User: The target is a YCII-related domain-containing protein.

Target sequence: MFIVTVTYTAPLEDVEPLRPAHGDWLKQQIARRTLLVAGRQKALTGGVYLAPQMPVEDLGRLLATDPYVVGGVADHTVTEFTPHLVVPGLEALTVYE

Starting antibody Fv, with its heavy chain (HC) and light chain (LC) each numbered sequentially: VH: QVQLQESGPGLVKPSETLSLTCTVSGFTGRFYDDHWVRQAPGKGLEWLGVIELGEPPRYNTPFTSRLTISVDTSKNQFSLKLSSVTAADTAVYYCARDAGPNSYHWGQGTLVTVSS VL: EIVLTQSPDFQSVTPKEKVTITCRASQSVLEALHWYQQKPDQSPKLLIKHATSLMSGIPSRFSGSGSGTDFTLTINSLEAEDAATYYCQQSFYTPFTFGQGTKLEIK

Backbone model:
Amino acid sequence: MFIVTVTYTAPLEDVEPLRPAHGDWLKQQIARRTLLVAGRQKALTGGVYLAPQMPVEDLGRLLATDPYVVGGVADHTVTEFTPHLVVPGLEALTVYE
Amino acid sequence: QVQLQESGPGLVKPSETLSLTCTVSGFTGRFYDDHWVRQAPGKGLEWLGVIELGEPPRYNTPFTSRLTISVDTSKNQFSLKLSSVTAADTAVYYCARDAGPNSYHWGQGTLVTVSS
Amino acid sequence: EIVLTQSPDFQSVTPKEKVTITCRASQSVLEALHWYQQKPDQSPKLLIKHATSLMSGIPSRFSGSGSGTDFTLTINSLEAEDAATYYCQQSFYTPFTFGQGTKLEIK
């Protein structure tokens, strides 16, 4: 799985006009299950996504279509991890080794 | 069946506040944006603003000083208040909810006339 | 503010003909461009979302194309019930904006 950290690279006044397009892009990724969770950081410095296992190149292509990236107001960083422990109800997130 | 219904006074006096409520029924989603749009008689569509729960509303530029959009999640409602109205604010007012690629819903519209 | 300019403003059309309506954005809106149909005394009806995605229940004679700044709504083999006003709308930057509308009438 991947954690994607989104960091704004522009003032909020330049980010907020793009927020509706970014929100719509997120709804599409949730509907397609290419992202599993998405949220805004409470410090208003960016956002965080949880992505399912996929080729990292495919994730990179997906993230390049984010309106925040296309509009030049945010960058992404990616951390890959293996979810070994989950609460009851989220067992589908675990990966057998 | 998702339904949106606008309600409020159809006649408002100049300089007063126009107040409308959109009631949503049959909707079970958790992620959505709520919009107000208006259409003056014989004219095109004009977007007024959007609200998403937990975010500040965003308004069309001419309305930033007069328009308030708010939500009441306990009643499944969202509302519009437009202060200091004139005859130019006479229009059909629509509410809408965008809940994703396959879920976009409009109310039937309500005519509001601004007249003495 | 992103200005959407539709062309033509008005068109009188014969049934079964192909109709094209264009929408030009003053700056790129990527694919965040949507098409609505509005008949007299009715709410706008979403036909096409994200430039090309046909909404459920909309006849397949409707299609959308384009990205960036230039977009087209196509009606293949026009039917009498398609007489309406058509609007494009962008949702890439707030404030959201509509095109001025294109009125189609049947000859």

Expert: All structures and binding changes here are computational predictions, not experimental observations.

User: LC Y93L replaces a tyrosine that rests against the target's Pro17 and Leu18. Is this variant worth synthesizing if my goal is tighter binding?

Expert: Probably not; predicted binding looks unchanged, so the starting design remains the reference. Leucine reaches the same two residues, which suggests that this contact does not need an aromatic ring.

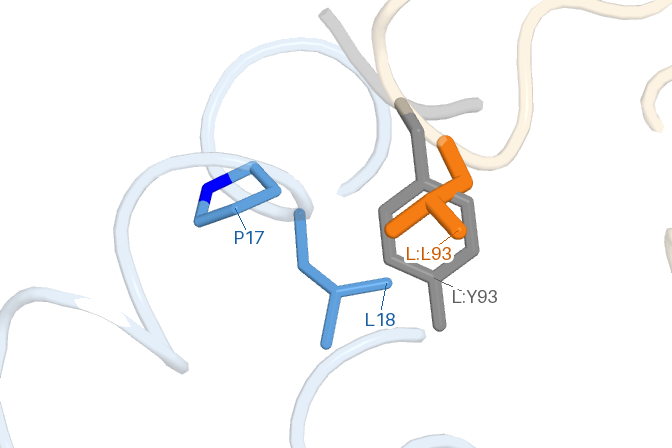
LC Y93L beside target Pro17 and Leu18, with the old side chain in gray, the new one in orange and target residues in blue. These views use one predicted model apiece and draw its polar contacts as dashes; only those that persist from model to model count as bonds in the text.

User: HC Glu55 lies against target Arg19 and forms a salt bridge with target Arg40. Quick question: does E55Q make the antibody bind better?

Expert: No, modelled binding stays about the same. Glutamine keeps the Arg19 contact but loses the salt bridge, so that charge pair seems to add little here.

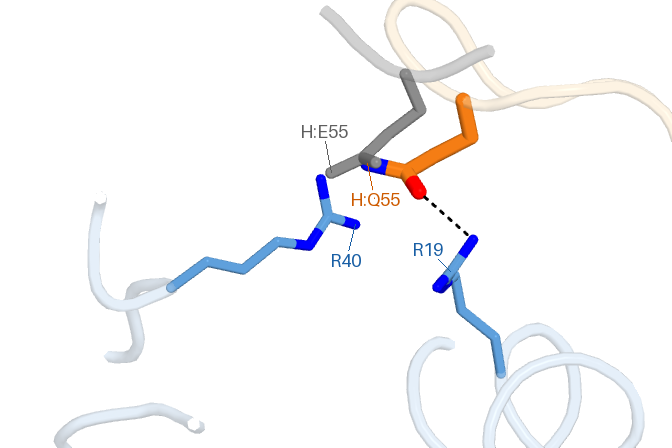
HC E55Q with target Arg19 and Arg40.

User: Should HC R30F go into the affinity-maturation round? The arginine has no stable contact with the target.

Expert: Optional; binding is predicted to be unaffected, and the reference keeps arginine. Phenylalanine does not engage the target either, which probably explains why such different chemistry matters so little.

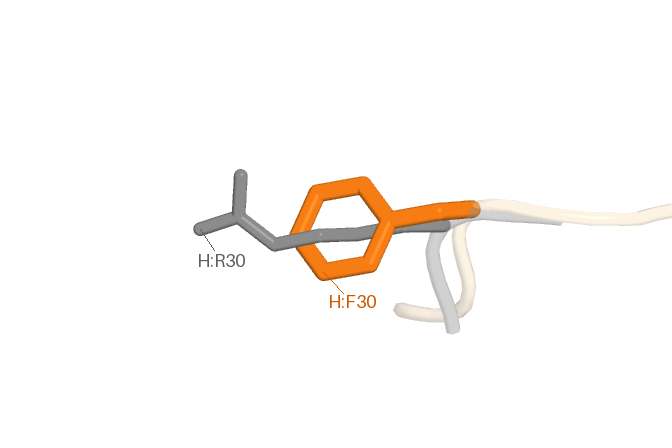
HC R30F, with no target residue near enough to be drawn.

User: HC R58L changes an arginine that leans on target Glu16. Is it worth making for tighter binding?

Expert: Yes, likely worth it. Predicted binding is far better, and this variant becomes the reference. Leucine keeps the Glu16 contact and adds target Arg19 and Pro20, while HC Glu52 now also nestles against those two residues. A compact hydrophobic side chain plausibly fits the proline ring and the carbon stems of its charged neighbours. Removing a positive charge near Arg19 may help too.

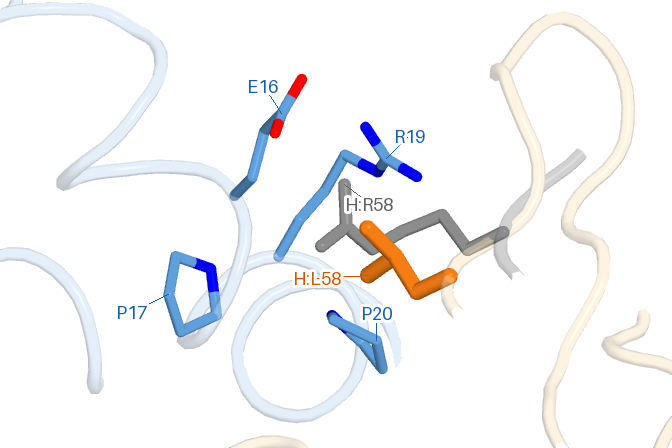
HC R58L with target Glu16, Pro17, Arg19 and Pro20.

User: LC Thr94 touches target Pro20 and makes a backbone-to-backbone hydrogen bond with target Pro17. Does T94L improve binding?

Expert: No, computed binding stays about level with the reference. Leucine preserves both interactions and adds side-chain contact with Pro17, to no evident benefit. The hydrogen bond uses only main-chain atoms, which may be why the swap is tolerated.

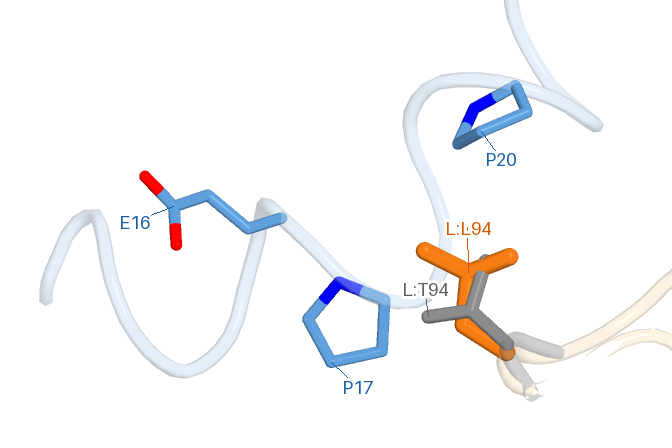
LC T94L with target Glu16, Pro17 and Pro20.

User: Does HC L58Q belong in the maturation round? The leucine sits against target Glu16, Arg19 and Pro20.

Expert: No; it is predicted to undermine binding, so leucine stays. Glutamine trades that packing for a hydrogen bond to the Glu16 backbone, and HC Glu52 loses its close fit with Arg19 and Pro20. HC Glu55 also ends up near the like-charged Glu16, while LC Lys49 gains a salt bridge with target Asp24. The new polar interactions apparently do not repay the lost nonpolar contact.

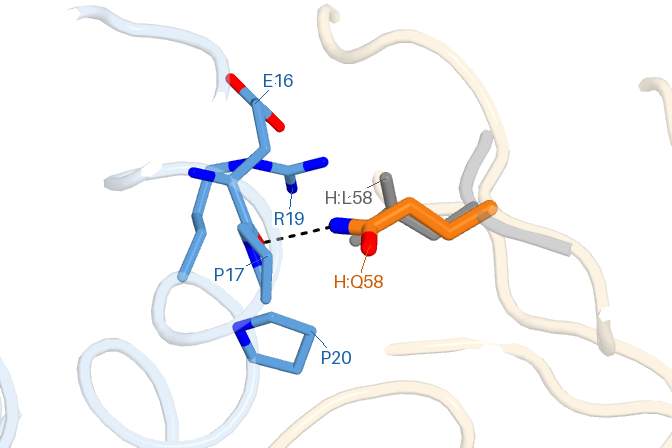
HC L58Q with target Glu16, Pro17, Arg19 and Pro20.

User: HC L58W puts tryptophan in place of that same leucine, beside target Glu16, Arg19 and Pro20. Is it worth synthesizing?

Expert: No, it is expected to bind worse than the reference. Tryptophan lies on target Pro17 and Pro20, giving up Glu16 and Arg19. HC Glu52 again loses its packing, and HC Pro101 leaves target Gln28. Contacts do appear elsewhere, pairing HC Val50, LC Leu30 and LC Glu31 with target Pro20, Thr65 and Arg32 respectively, the last as a salt bridge. Such scattered changes suggest that the bulky ring shifts how the antibody sits.

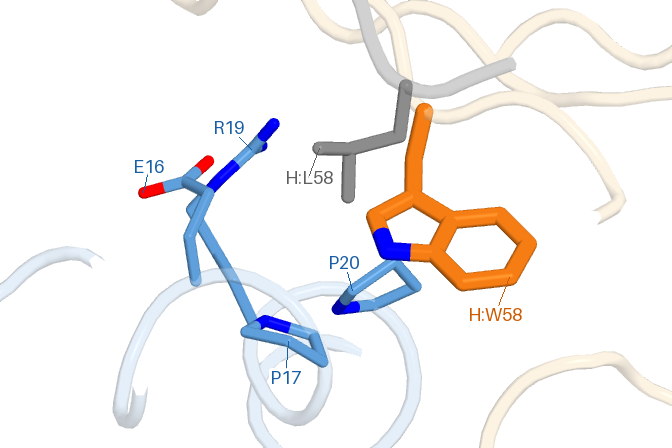
HC L58W with target Glu16, Pro17, Arg19 and Pro20.

User: LC L30A trims a leucine that contacts target Val70. Does it make the antibody bind better?

Expert: Yes, predicted binding goes up, and the mutation joins HC R58L in the reference. Alanine has no lasting contact with the target, so the contacts do not explain the gain. A smaller side chain might let the loop settle more comfortably, but that is conjecture.

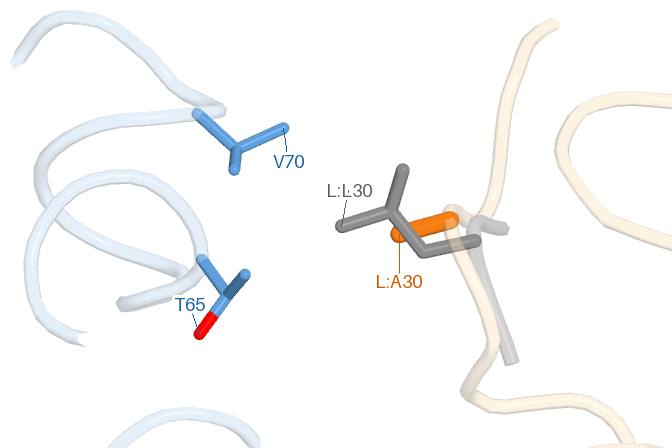
LC L30A with target Thr65 and Val70.

User: HC Glu52 fits against target Arg19 and Pro20 and forms a salt bridge with that arginine. Should E52P go into the maturation round?

Expert: No; it severely undermines modelled binding and is not kept. Proline only grazes Arg19, the salt bridge is gone, and HC Leu58 loses its own Arg19 contact. The glutamate probably both pairs with the arginine and holds it in place for the leucine. Proline may also strain the local backbone.

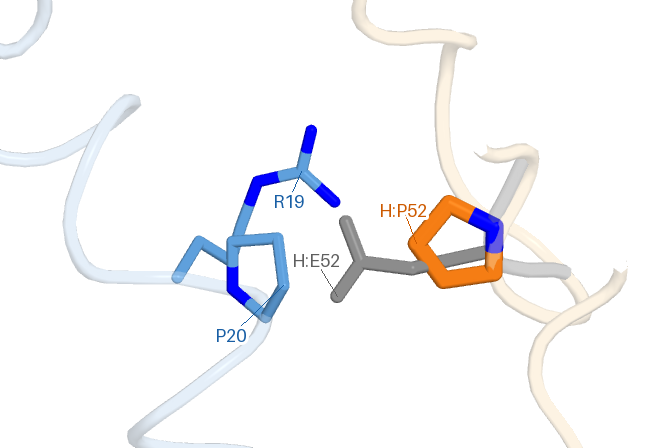
HC E52P with target Arg19 and Pro20.

User: With LC Ala30 now in the reference, is HC L58W worth making? The leucine still contacts target Glu16, Arg19 and Pro20.

Expert: No, it is predicted to bind far worse. Here tryptophan merely brushes Glu16 and Arg19, and HC Glu52 loses both its Arg19 salt bridge and its Pro20 contact. In both backgrounds, the large ring seems to disturb its neighbour as well as fitting poorly itself.

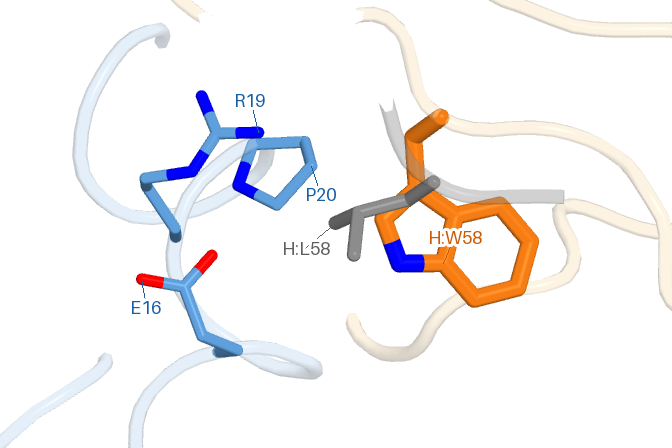
HC L58W with target Glu16, Arg19 and Pro20.

User: Quick question: does HC L58Y, replacing the leucine that meets target Glu16, Arg19 and Pro20, strengthen binding?

Expert: No, computed binding is much worse, and the reference keeps leucine. Tyrosine rests only on target Pro17, and HC Glu52 comes away from Pro20. Taken with arginine, glutamine and tryptophan, this suggests that the site prefers a side chain that is both nonpolar and moderate in size.

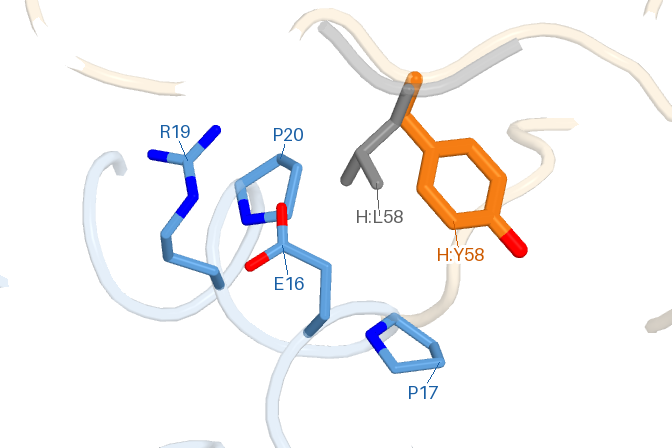
HC L58Y with target Glu16, Pro17, Arg19 and Pro20.

User: Should LC T94V go into the maturation round? The threonine still has its backbone hydrogen bond to target Pro17 and its contact with target Pro20.

Expert: Optional; predicted binding seems unaffected, so threonine stays. Like leucine, valine keeps both interactions and adds packing against Pro17. Because valine is nearly threonine's shape, the hydroxyl group appears dispensable.

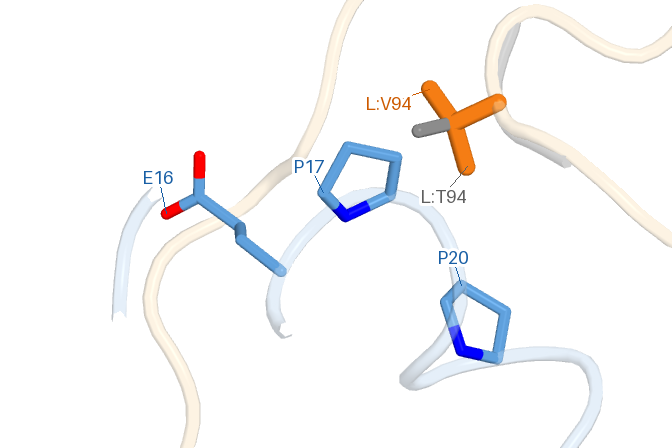
LC T94V with target Glu16, Pro17 and Pro20.

User: HC Y104D changes a tyrosine with no persistent target contact. Is it worth synthesizing for tighter binding?

Expert: Probably not; modelled binding looks unchanged, and the reference stands. Aspartate also stays clear of the target, so the new charge presumably has no partner there to attract or repel.

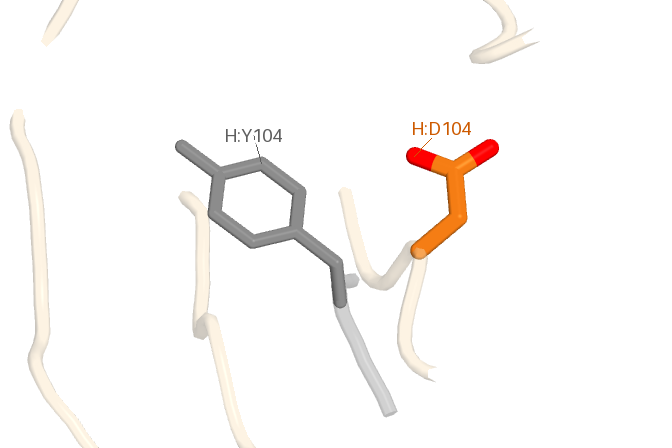
HC Y104D, with no target residue close enough to show.

User: HC Ala99 makes only glancing contact with target Lys27. Does A99Q give better binding?

Expert: No, binding is expected to stay about the same, and alanine is retained. Glutamine likewise just skims Lys27, so its extra length and amide group seem to find nothing useful to do.

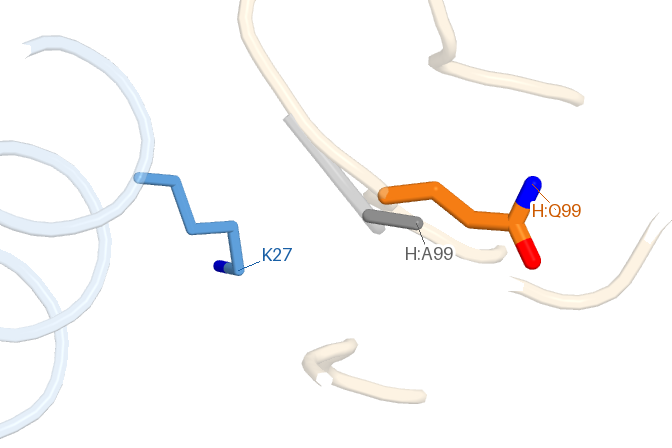
HC A99Q with target Lys27.

User: LC Phe92 sits among target Leu18, Pro67 and Val70. Should F92V be included in the maturation round?

Expert: No; it is predicted to weaken binding greatly, so phenylalanine stays. The variant cannot be placed reliably on the target, which leaves its contacts unknown. A reasonable inference is that the ring spans a hydrophobic patch formed by two helical stretches, and valine is too short to do so.

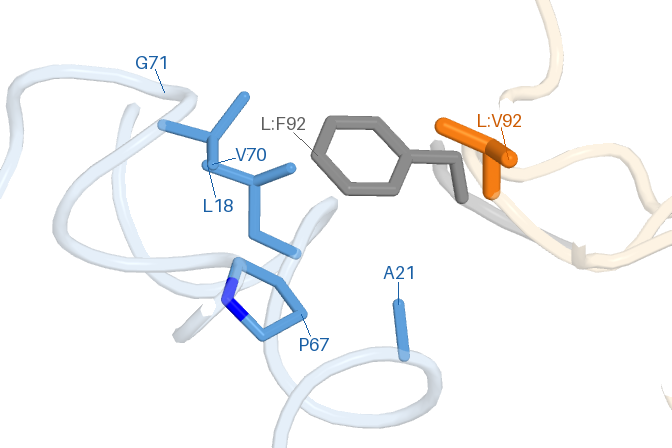
LC F92V with target Leu18, Ala21, Pro67, Val70 and Gly71.

User: LC A32Y replaces an alanine that has no consistent contact with the target. Is this variant worth synthesizing?

Expert: Yes, likely worth it; predicted binding improves, and it becomes the reference. Tyrosine reaches target Asp24 and Pro67, and LC His50 gains packing against Asp24. The ring probably fills space that alanine leaves empty, offering a flat face that suits proline.

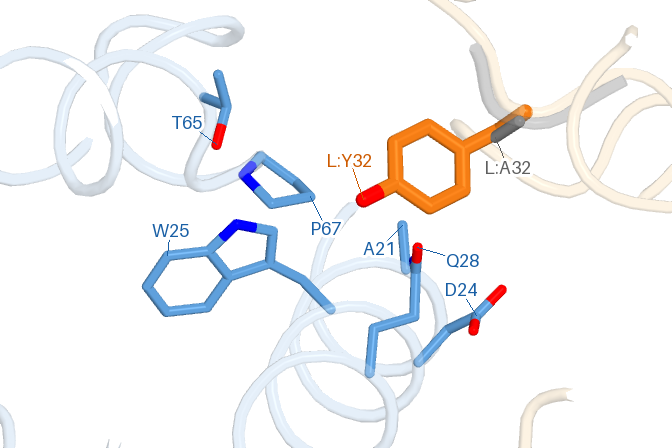
LC A32Y with target Ala21, Asp24, Trp25, Gln28, Thr65 and Pro67.

User: Which design comes out best overall?

Expert: The one carrying HC R58L and LC L30A/A32Y. It is predicted to bind far better than the starting design, and its interface is modelled with confidence.

Its sequence: VH: QVQLQESGPGLVKPSETLSLTCTVSGFTGRFYDDHWVRQAPGKGLEWLGVIELGEPPLYNTPFTSRLTISVDTSKNQFSLKLSSVTAADTAVYYCARDAGPNSYHWGQGTLVTVSS VL: EIVLTQSPDFQSVTPKEKVTITCRASQSVAEYLHWYQQKPDQSPKLLIKHATSLMSGIPSRFSGSGSGTDFTLTINSLEAEDAATYYCQQSFYTPFTFGQGTKLEIK

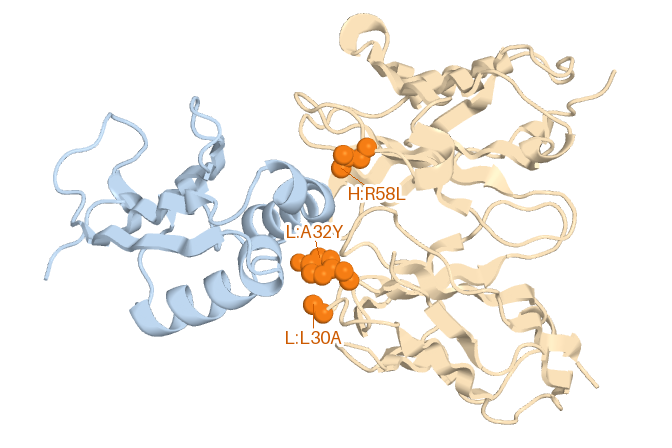
The whole final complex, with the target in pale blue, the antibody in pale orange and the side chains changed by HC R58L and LC L30A/A32Y as orange spheres.

User: What does this target want from a binder?

Expert: The predictions favor well-sized nonpolar side chains on a mostly helical surface, supported by a charge pair. Around target Glu16, Arg19 and Pro20, they favor leucine at HC 58 and a glutamate at HC 52 to pair with the arginine. On the light chain, they favor aromatic rings: LC Phe92 across target Leu18, Pro67 and Val70, and LC Tyr32 against target Asp24 and Pro67. At LC 30, the smaller alanine is preferred to leucine, though the reason is unclear.

The final model also has a salt bridge from HC Asp33 to target Lys27, hydrogen bonds from LC His50 to target Asp24 and Gln28, and LC Phe96 against target Pro20, but no variant tests their importance. The mutations tried at LC 93 and 94 and at HC 30, 55, 99 and 104 make little predicted difference. The predictions argue against arginine, glutamine or a bulky aromatic at HC 58, proline at HC 52, and shrinking LC Phe92 to valine.